# Shaping a nanobody interface against a bacterial DUF1330 protein

The nanobody covers a patch of a bacterial DUF1330 domain-containing protein where helix meets β-sheet. The surface mixes aromatic side chains with acidic and basic ones.

Target sequence: MTDLPVHVVANFTVQDAAKYREYEKGFFPILKKHGGEFITFDDSSVTFEGAAPPEGRIVLLKFPSQQAATAWYDDPDYQALSEHRRAGTTLNFLTMVHSIAPRN

Starting nanobody sequence: QLQLQESGPGLVKPSETLSLTCTVSGGGVWDYEYLWGWIRQPPGKGLEWIGHIWVALKPKYNPSLENRVTISVDTSKNQFSLKLSSVTAADTAVYYCARWYFRTLDIDHRGQGTLVTVSS

This is the structural model for those sequences.
């Protein structure tokens, strides 16, 4: 529960590139502050099946714990920065995904 | 229109640190679709990759240089930099800053280059 890493997955389309750019400019310092890792992004994902495929960009992040990811999202600086994202994108989801406990 | 421009001293004494800055315009060093970094060409030799940095946080360096090289980013000035310590005459080269596309690692832009001579 407390110390397993988590992933955060976002799916969104950029509607206003200039507004989204303002979000990007401040994103990485805040991510680093909370121990977050930028794993990848993809604009050309391939959906093998399902009724609601992702649209636009997928971003994958990793945090050392649920507490770190929650602290990142709740950071007032991140929330202020996120107004640029909200204004510049249509967000499908921004979702935390838990890990299975590791087997040695 | 993306432009990359190198700046810094053209002459560096042996054992000192070579320091260059690349100023970016028409794009941003914070753009995570790209890596930002440096290559060089010693006289009469081919291009040698020095290193690049992704997302301002993830540098990767040529193993032959990694103990002497630092690449860093200043997002507020839209610049990134190279520091190469303990230089010798072998470090004399034309230095280029460049941008790589994240997915393929192909260089899609580079600066005009600046000659740095290591000499007493």
């Amino acid at each position: 529960m407390t110390d397993l890493p988590v992933h955060v997955v976002a799916n969104f389309t950029v509607q206003d590139a200039a507004k989204y750019r303002e979000y990007e400019k401040g994103f990485f310092p805040i991510l680093k502050k909370h121990g977050g890792e930028f794993i990848t992004f993809d604009d050309s994902s391939v959906t093998f099946e399902g009724a609601a495929p992702p649209e636009g960009r997928i971003v994958l992040l990793k945090f050392p714990s649920q507490q770190a990811a929650t602290a990142w999202y709740d950071d007032p600086d991140y929330q202020a920065l996120s107004e640029h994202r909200r204004a510049g994108t249509t967000l499908n989801f921004l979702t935390m995904v838990h890990s299975i406990a590791p087997r040695n | 229109q993306l432009q990359l421009q190198e700046s810094g001293p053209g002459l560096v004494k042996p054992s000192e640190t070579l320091s260059l800055t690349c100023t970016v315009s028409g794009g941003g060093v914070w753009d995570y679709e790209y890596l930002w970094g440096w290559i060089r060409q010693p006289p009469g030799k081919g291009l040698e990759w020095i290193g690049h940095i992704w997302v301002a946080l993830k540098p990767k360096y040529n193993p032959s240089l990694e103990n002497r090289v630092t690449i860093s980013v200043d997002t507020s000035k839209n610049q990134f930099s190279l520091k190469l310590s303990s230089v010798t005459a072998a470090d004399t080269a034309v230095y280029y800053c460049a941008r790589w596309y994240f997915r393929t690692l192909d260089i899609d832009h580079r600066g005009q280059g600046t000659l740095v001579t290591v000499s007493s």

On the target, Y20, R21, E24, K25 and F28 form the helical side of the patch, while F38, F41, D42 and R57 lie on strands. Numbering runs sequentially along each chain and follows no antibody scheme. All structures and binding outcomes here are computed predictions, and none comes from an assay. Each design is made from, and compared with, the best so far, called the working design.

Design 1. If F102V is made in CDR3, binding is predicted to be better. Both phenylalanine and valine rest against target F41. Binder R103, meanwhile, gives up a salt bridge to target D42 and settles against F41, so the smaller side chain may let the loop fit more closely. F102V is carried forward.

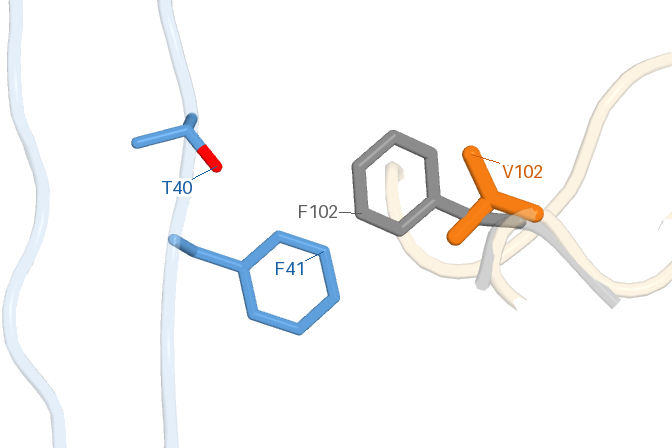
F102V beside target T40 and F41, with the old side chain gray, the new one orange and target residues blue. Dashes in these pictures mark polar contacts in a single prediction; the discussion ignores those that don't recur across predictions.

Design 2. With R103H in CDR3, the binder is expected to hold the target about as firmly. Histidine, like arginine, lies against target F41 and hydrogen-bonds to its backbone, which may explain the tie, although binder W54 loses touch with target I39 and F41. The working design keeps R103.

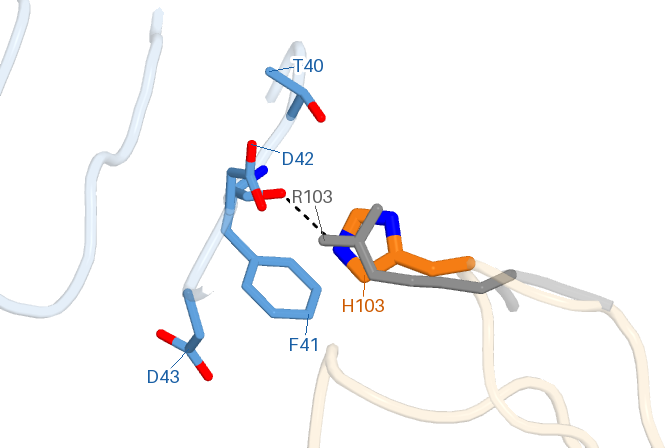
R103H beside target T40, F41, D42 and D43.

Design 3. Introducing A56V in CDR2 raises predicted binding. Either residue touches target F28, but valine's two extra methyl groups probably cover more of the nonpolar ring. A56V joins the working design.

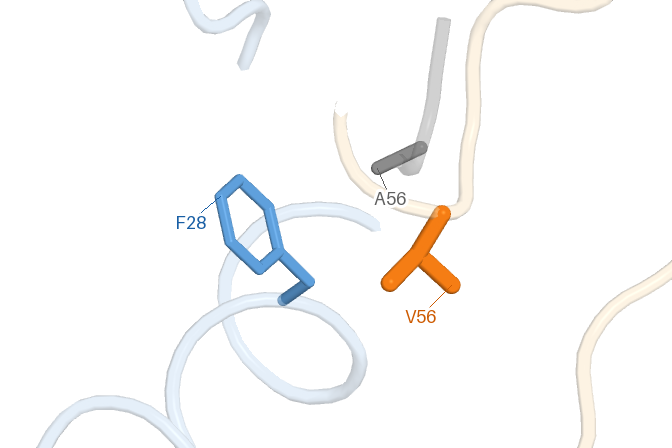
A56V beside target F28.

Design 4. W54L in CDR2 is paired with R103Y in CDR3, and the computed verdict is a large loss. Leucine still meets target F38, while tyrosine keeps the hydrogen bond to the target F41 backbone and adds packing there. Binder V55, L57 and K58, however, part from target F38, K32 and E37, respectively. This design alone cannot divide the blame, and neither change is kept.

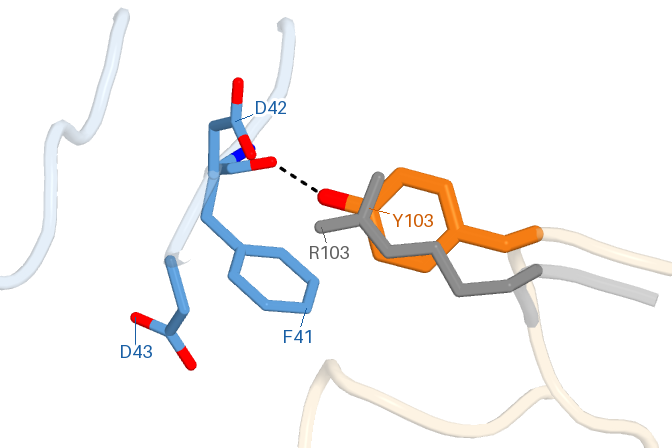
R103Y beside target F41, D42 and D43.

Design 5. For W54L alone, modelled affinity falls sharply. Leucine retains target F38, but the same three CDR2 contacts disappear, and new ones (binder L57 with target F28, binder R103 with target D42) do not compensate. W54L is therefore enough for a large loss, perhaps because the broad tryptophan ring braces the loop. W54 stays.

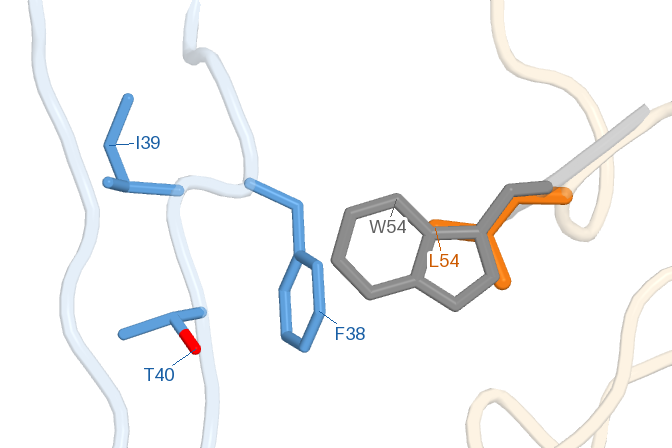
W54L beside target F38, I39 and T40.

Design 6. Predicted affinity with W30H in CDR1 is severely compromised. Tryptophan spans R21, E24 and K25 on the target helix, whereas histidine reaches only K25. These charged residues have nonpolar stems, which the smaller ring probably covers poorly. The change is dropped.

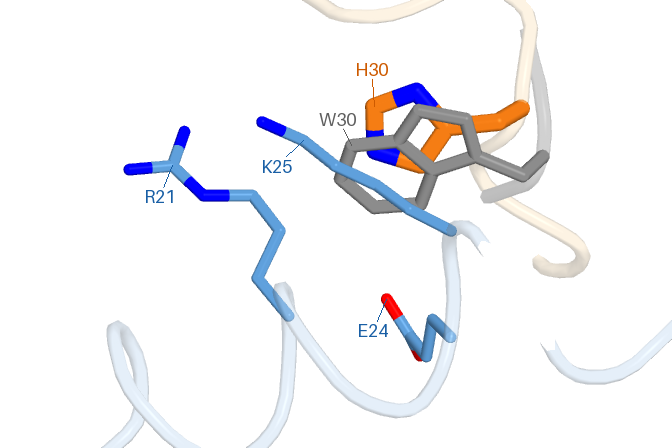
W30H beside target R21, E24 and K25.

Design 7. If V56A and L57I are made together in CDR2, binding is predicted to be poorer. Alanine loses valine's steady contact with target F28, and position 57 moves from target K32 to F38. Undoing design 3 plausibly contributes, but the effect of isoleucine is not isolated. Neither change is kept.

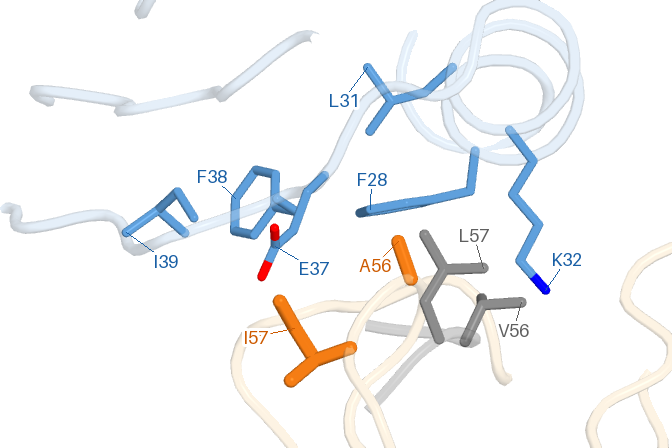
V56A and L57I near target F28, K32 and F38, with the old binder laid onto the new pose.

Design 8. With Y32F in CDR1, the binder is expected to hold the target less firmly. The ring still sits among target F28, F38, F41 and R57, but hydrogen bonds to target Y20 and R57 vanish, along with packing against E24. The hydroxyl apparently satisfies polar groups within this aromatic site. Y32 stays.

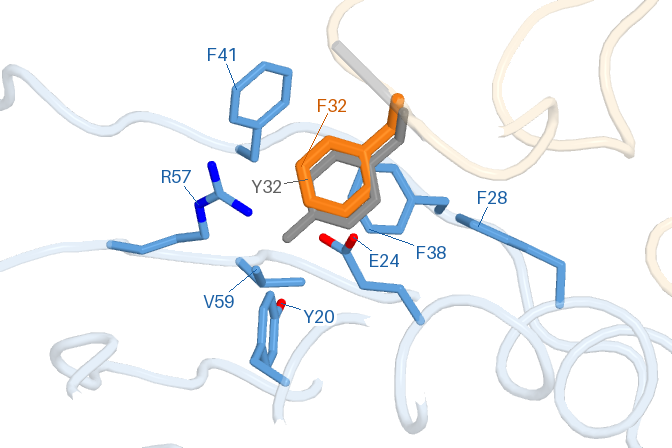
Y32F among target Y20, E24, F28, F38, F41 and R57.

Design 9. Introducing W30P in CDR1 greatly lowers predicted binding. Where tryptophan covers three residues of the target helix, proline only grazes R21. The binder shifts, and its V55, L57 and K58 each lose a contact. As with histidine, the missing large ring is a likely cause, and proline may also distort the loop. The change is dropped.

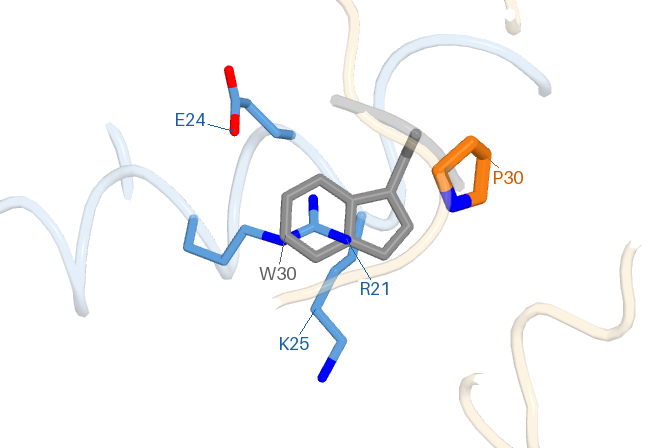
W30P beside target R21, E24 and K25.

Design 10. V102F restores the starting residue in CDR3, and the computed verdict is a loss. Position 102 still touches target F41, but binder R103 loses its hydrogen bond to that residue's backbone. Together with design 1, this suggests that a bulky ring hinders its neighbour. V102 stays.

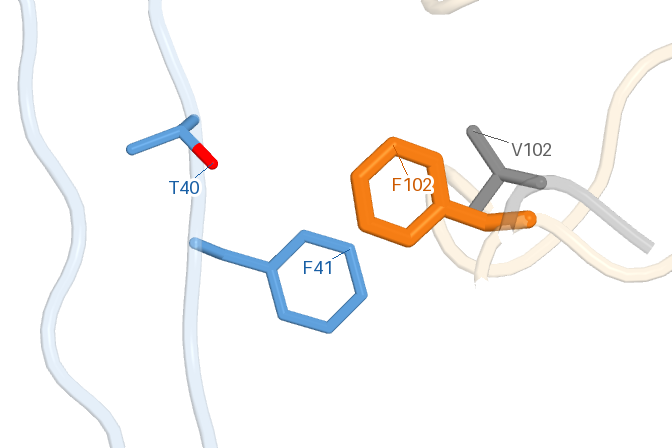
V102F beside target T40 and F41.

Design 11. For the CDR2 variant V55M, modelled affinity falls steeply. Methionine touches target F28 and F38 just as valine does. Binder K58 loses target E37, while binder L57 and R103 each gain a contact. These exchanges do not explain so large a drop, though a short, branched side chain may simply fit better. V55 stays.

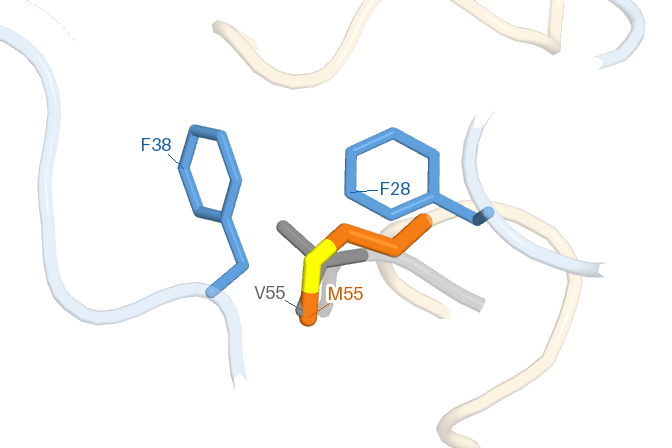
V55M beside target F28 and F38.

Design 12. Predicted affinity with D31T in CDR1 and R103H in CDR3 is improved. Aspartate holds a negative charge near target E24, whereas neutral threonine nestles against R21 and E24. Histidine keeps the hydrogen bond to the target F41 backbone and adds packing. The binder shifts, so that its W30 trades packing on target R21 for a hydrogen bond to that backbone, its Y32 backbone bonds to target E24, and its W54 and V55 leave target F38. Since R103H is neutral in design 2, relief of repulsion is a plausible cause, but D31T is not tested alone. Both changes are carried forward.

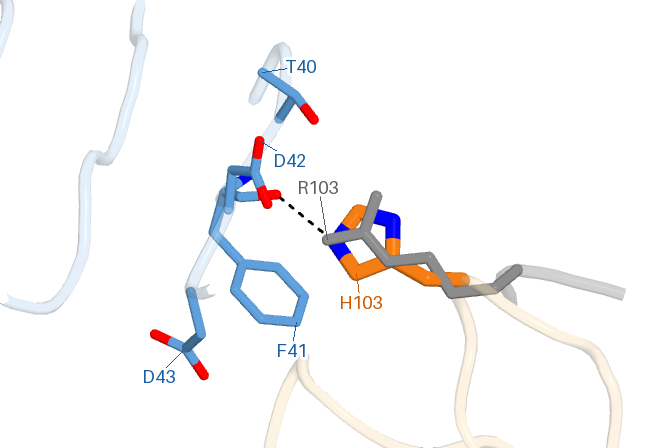
R103H beside target T40, F41, D42 and D43.

Design 13. If Y101M is made in CDR3, binding is predicted to be poorer. Tyrosine leans on target F41, while methionine finds no lasting partner. A flat, rigid ring probably suits that aromatic surface better than a flexible chain. Y101 stays.

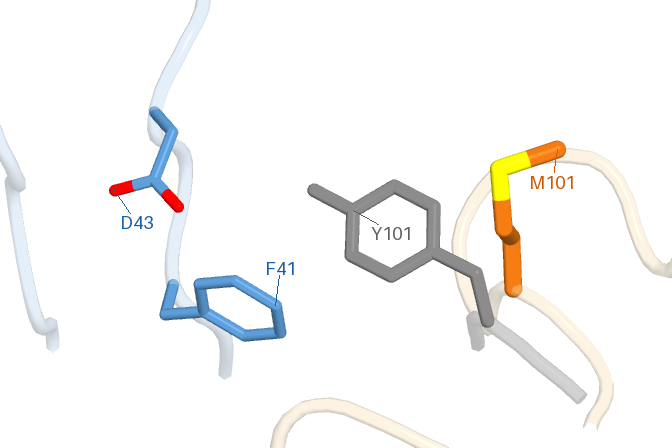
Y101M beside target F41 and D43.

Design 14. With G27E in CDR1, the binder is expected to hold the target less firmly. Glycine only brushes target R21, whereas glutamate lies against it and forms a salt bridge, so the contacts do not explain the loss. The loop may need glycine's backbone freedom. The change is dropped.

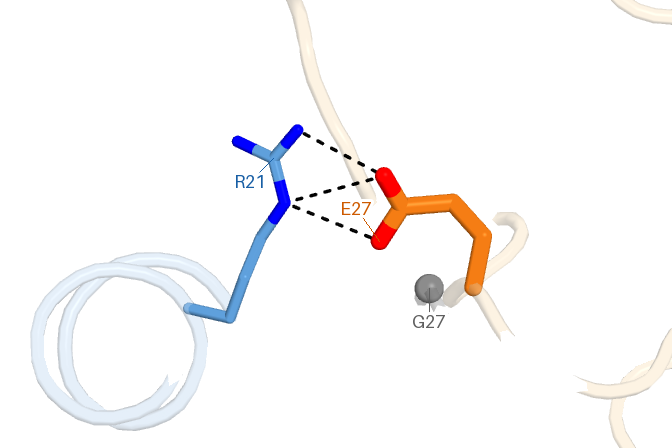
G27E beside target R21.

Design 15. Introducing Y32W in CDR1 greatly lowers predicted binding. Tryptophan reaches additional target residues, including F27 and V59, but forfeits the hydrogen bonds to Y20, R57 and E24. Binder T31 and E33 also lose packing against target E24 and R57, respectively. As with phenylalanine, aromatic contact seems unable to replace tyrosine's polar bonds. Y32 stays.

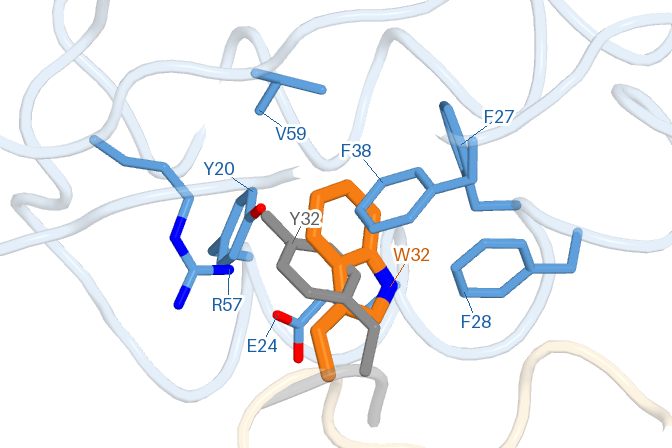
Y32W among target Y20, E24, F27, F28, F38, R57 and V59.

Design 16. For E33Y in CDR1, the computed verdict is a large loss. Tyrosine removes a like charge near target E24 and hydrogen-bonds to both E24 and R57, but gives up the salt bridge to R57. Binder T31 also loses its helix contacts, and binder W30 its hydrogen bond. The lost charge pair and the disturbed loop probably outweigh the gains. E33 stays.

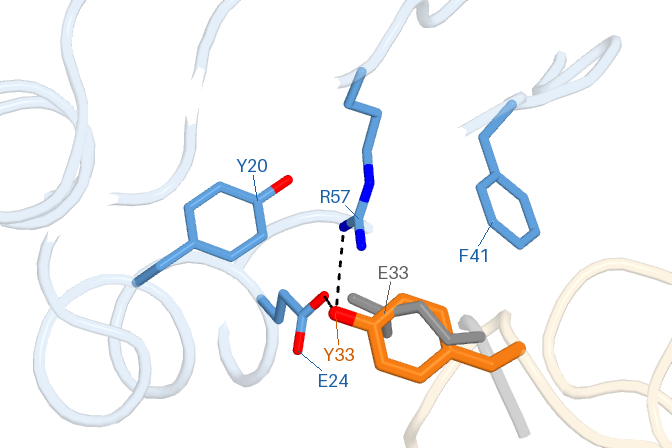
E33Y beside target Y20, E24, F41 and R57.

The best design overall is design 12, which carries D31T, A56V, F102V and R103H. It is predicted to bind far better than the start, and its interface is modelled with confidence.

Final nanobody sequence: QLQLQESGPGLVKPSETLSLTCTVSGGGVWTYEYLWGWIRQPPGKGLEWIGHIWVVLKPKYNPSLENRVTISVDTSKNQFSLKLSSVTAADTAVYYCARWYVHTLDIDHRGQGTLVTVSS

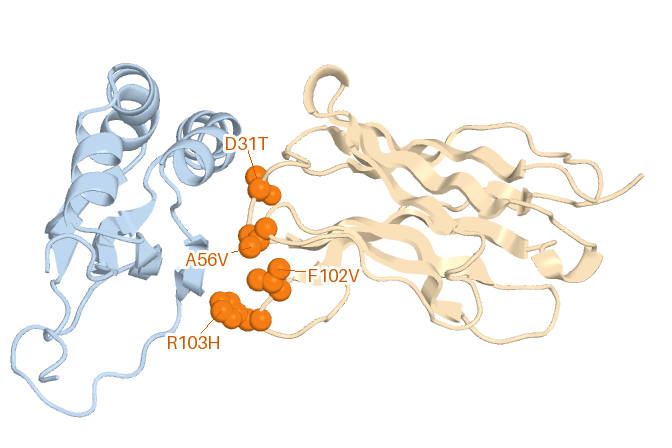
The final complex, with the target pale blue, the binder pale orange and the side chains that differ from the start as orange spheres.

Along the target helix and the adjoining strands, the predictions favor a CDR1 with a broad tryptophan ring at 30, a tyrosine at 32 that hydrogen-bonds to target Y20 and R57, and a glutamate at 33 that pairs with R57. Small, neutral threonine appears to suit binder position 31 beside target E24, at least together with H103.

Over the target's phenylalanines, they favor closely fitted packing. Binder valines at 55 and 56 cover target F28, with V56 also reaching F38. An aromatic residue at 101, a compact one at 102 and a hydrogen-bonding one at 103 gather around target F41. Binder W54 is preferred to leucine, perhaps as support for CDR2, although it makes no steady target contact in the final model.

The predictions argue against shrinking binder positions 30 or 54, enlarging 55 or 102, and removing the hydroxyl at 32 or the ring at 101. They also disfavor G27E, Y32W and E33Y, each of which makes new contacts and yet lowers computed binding.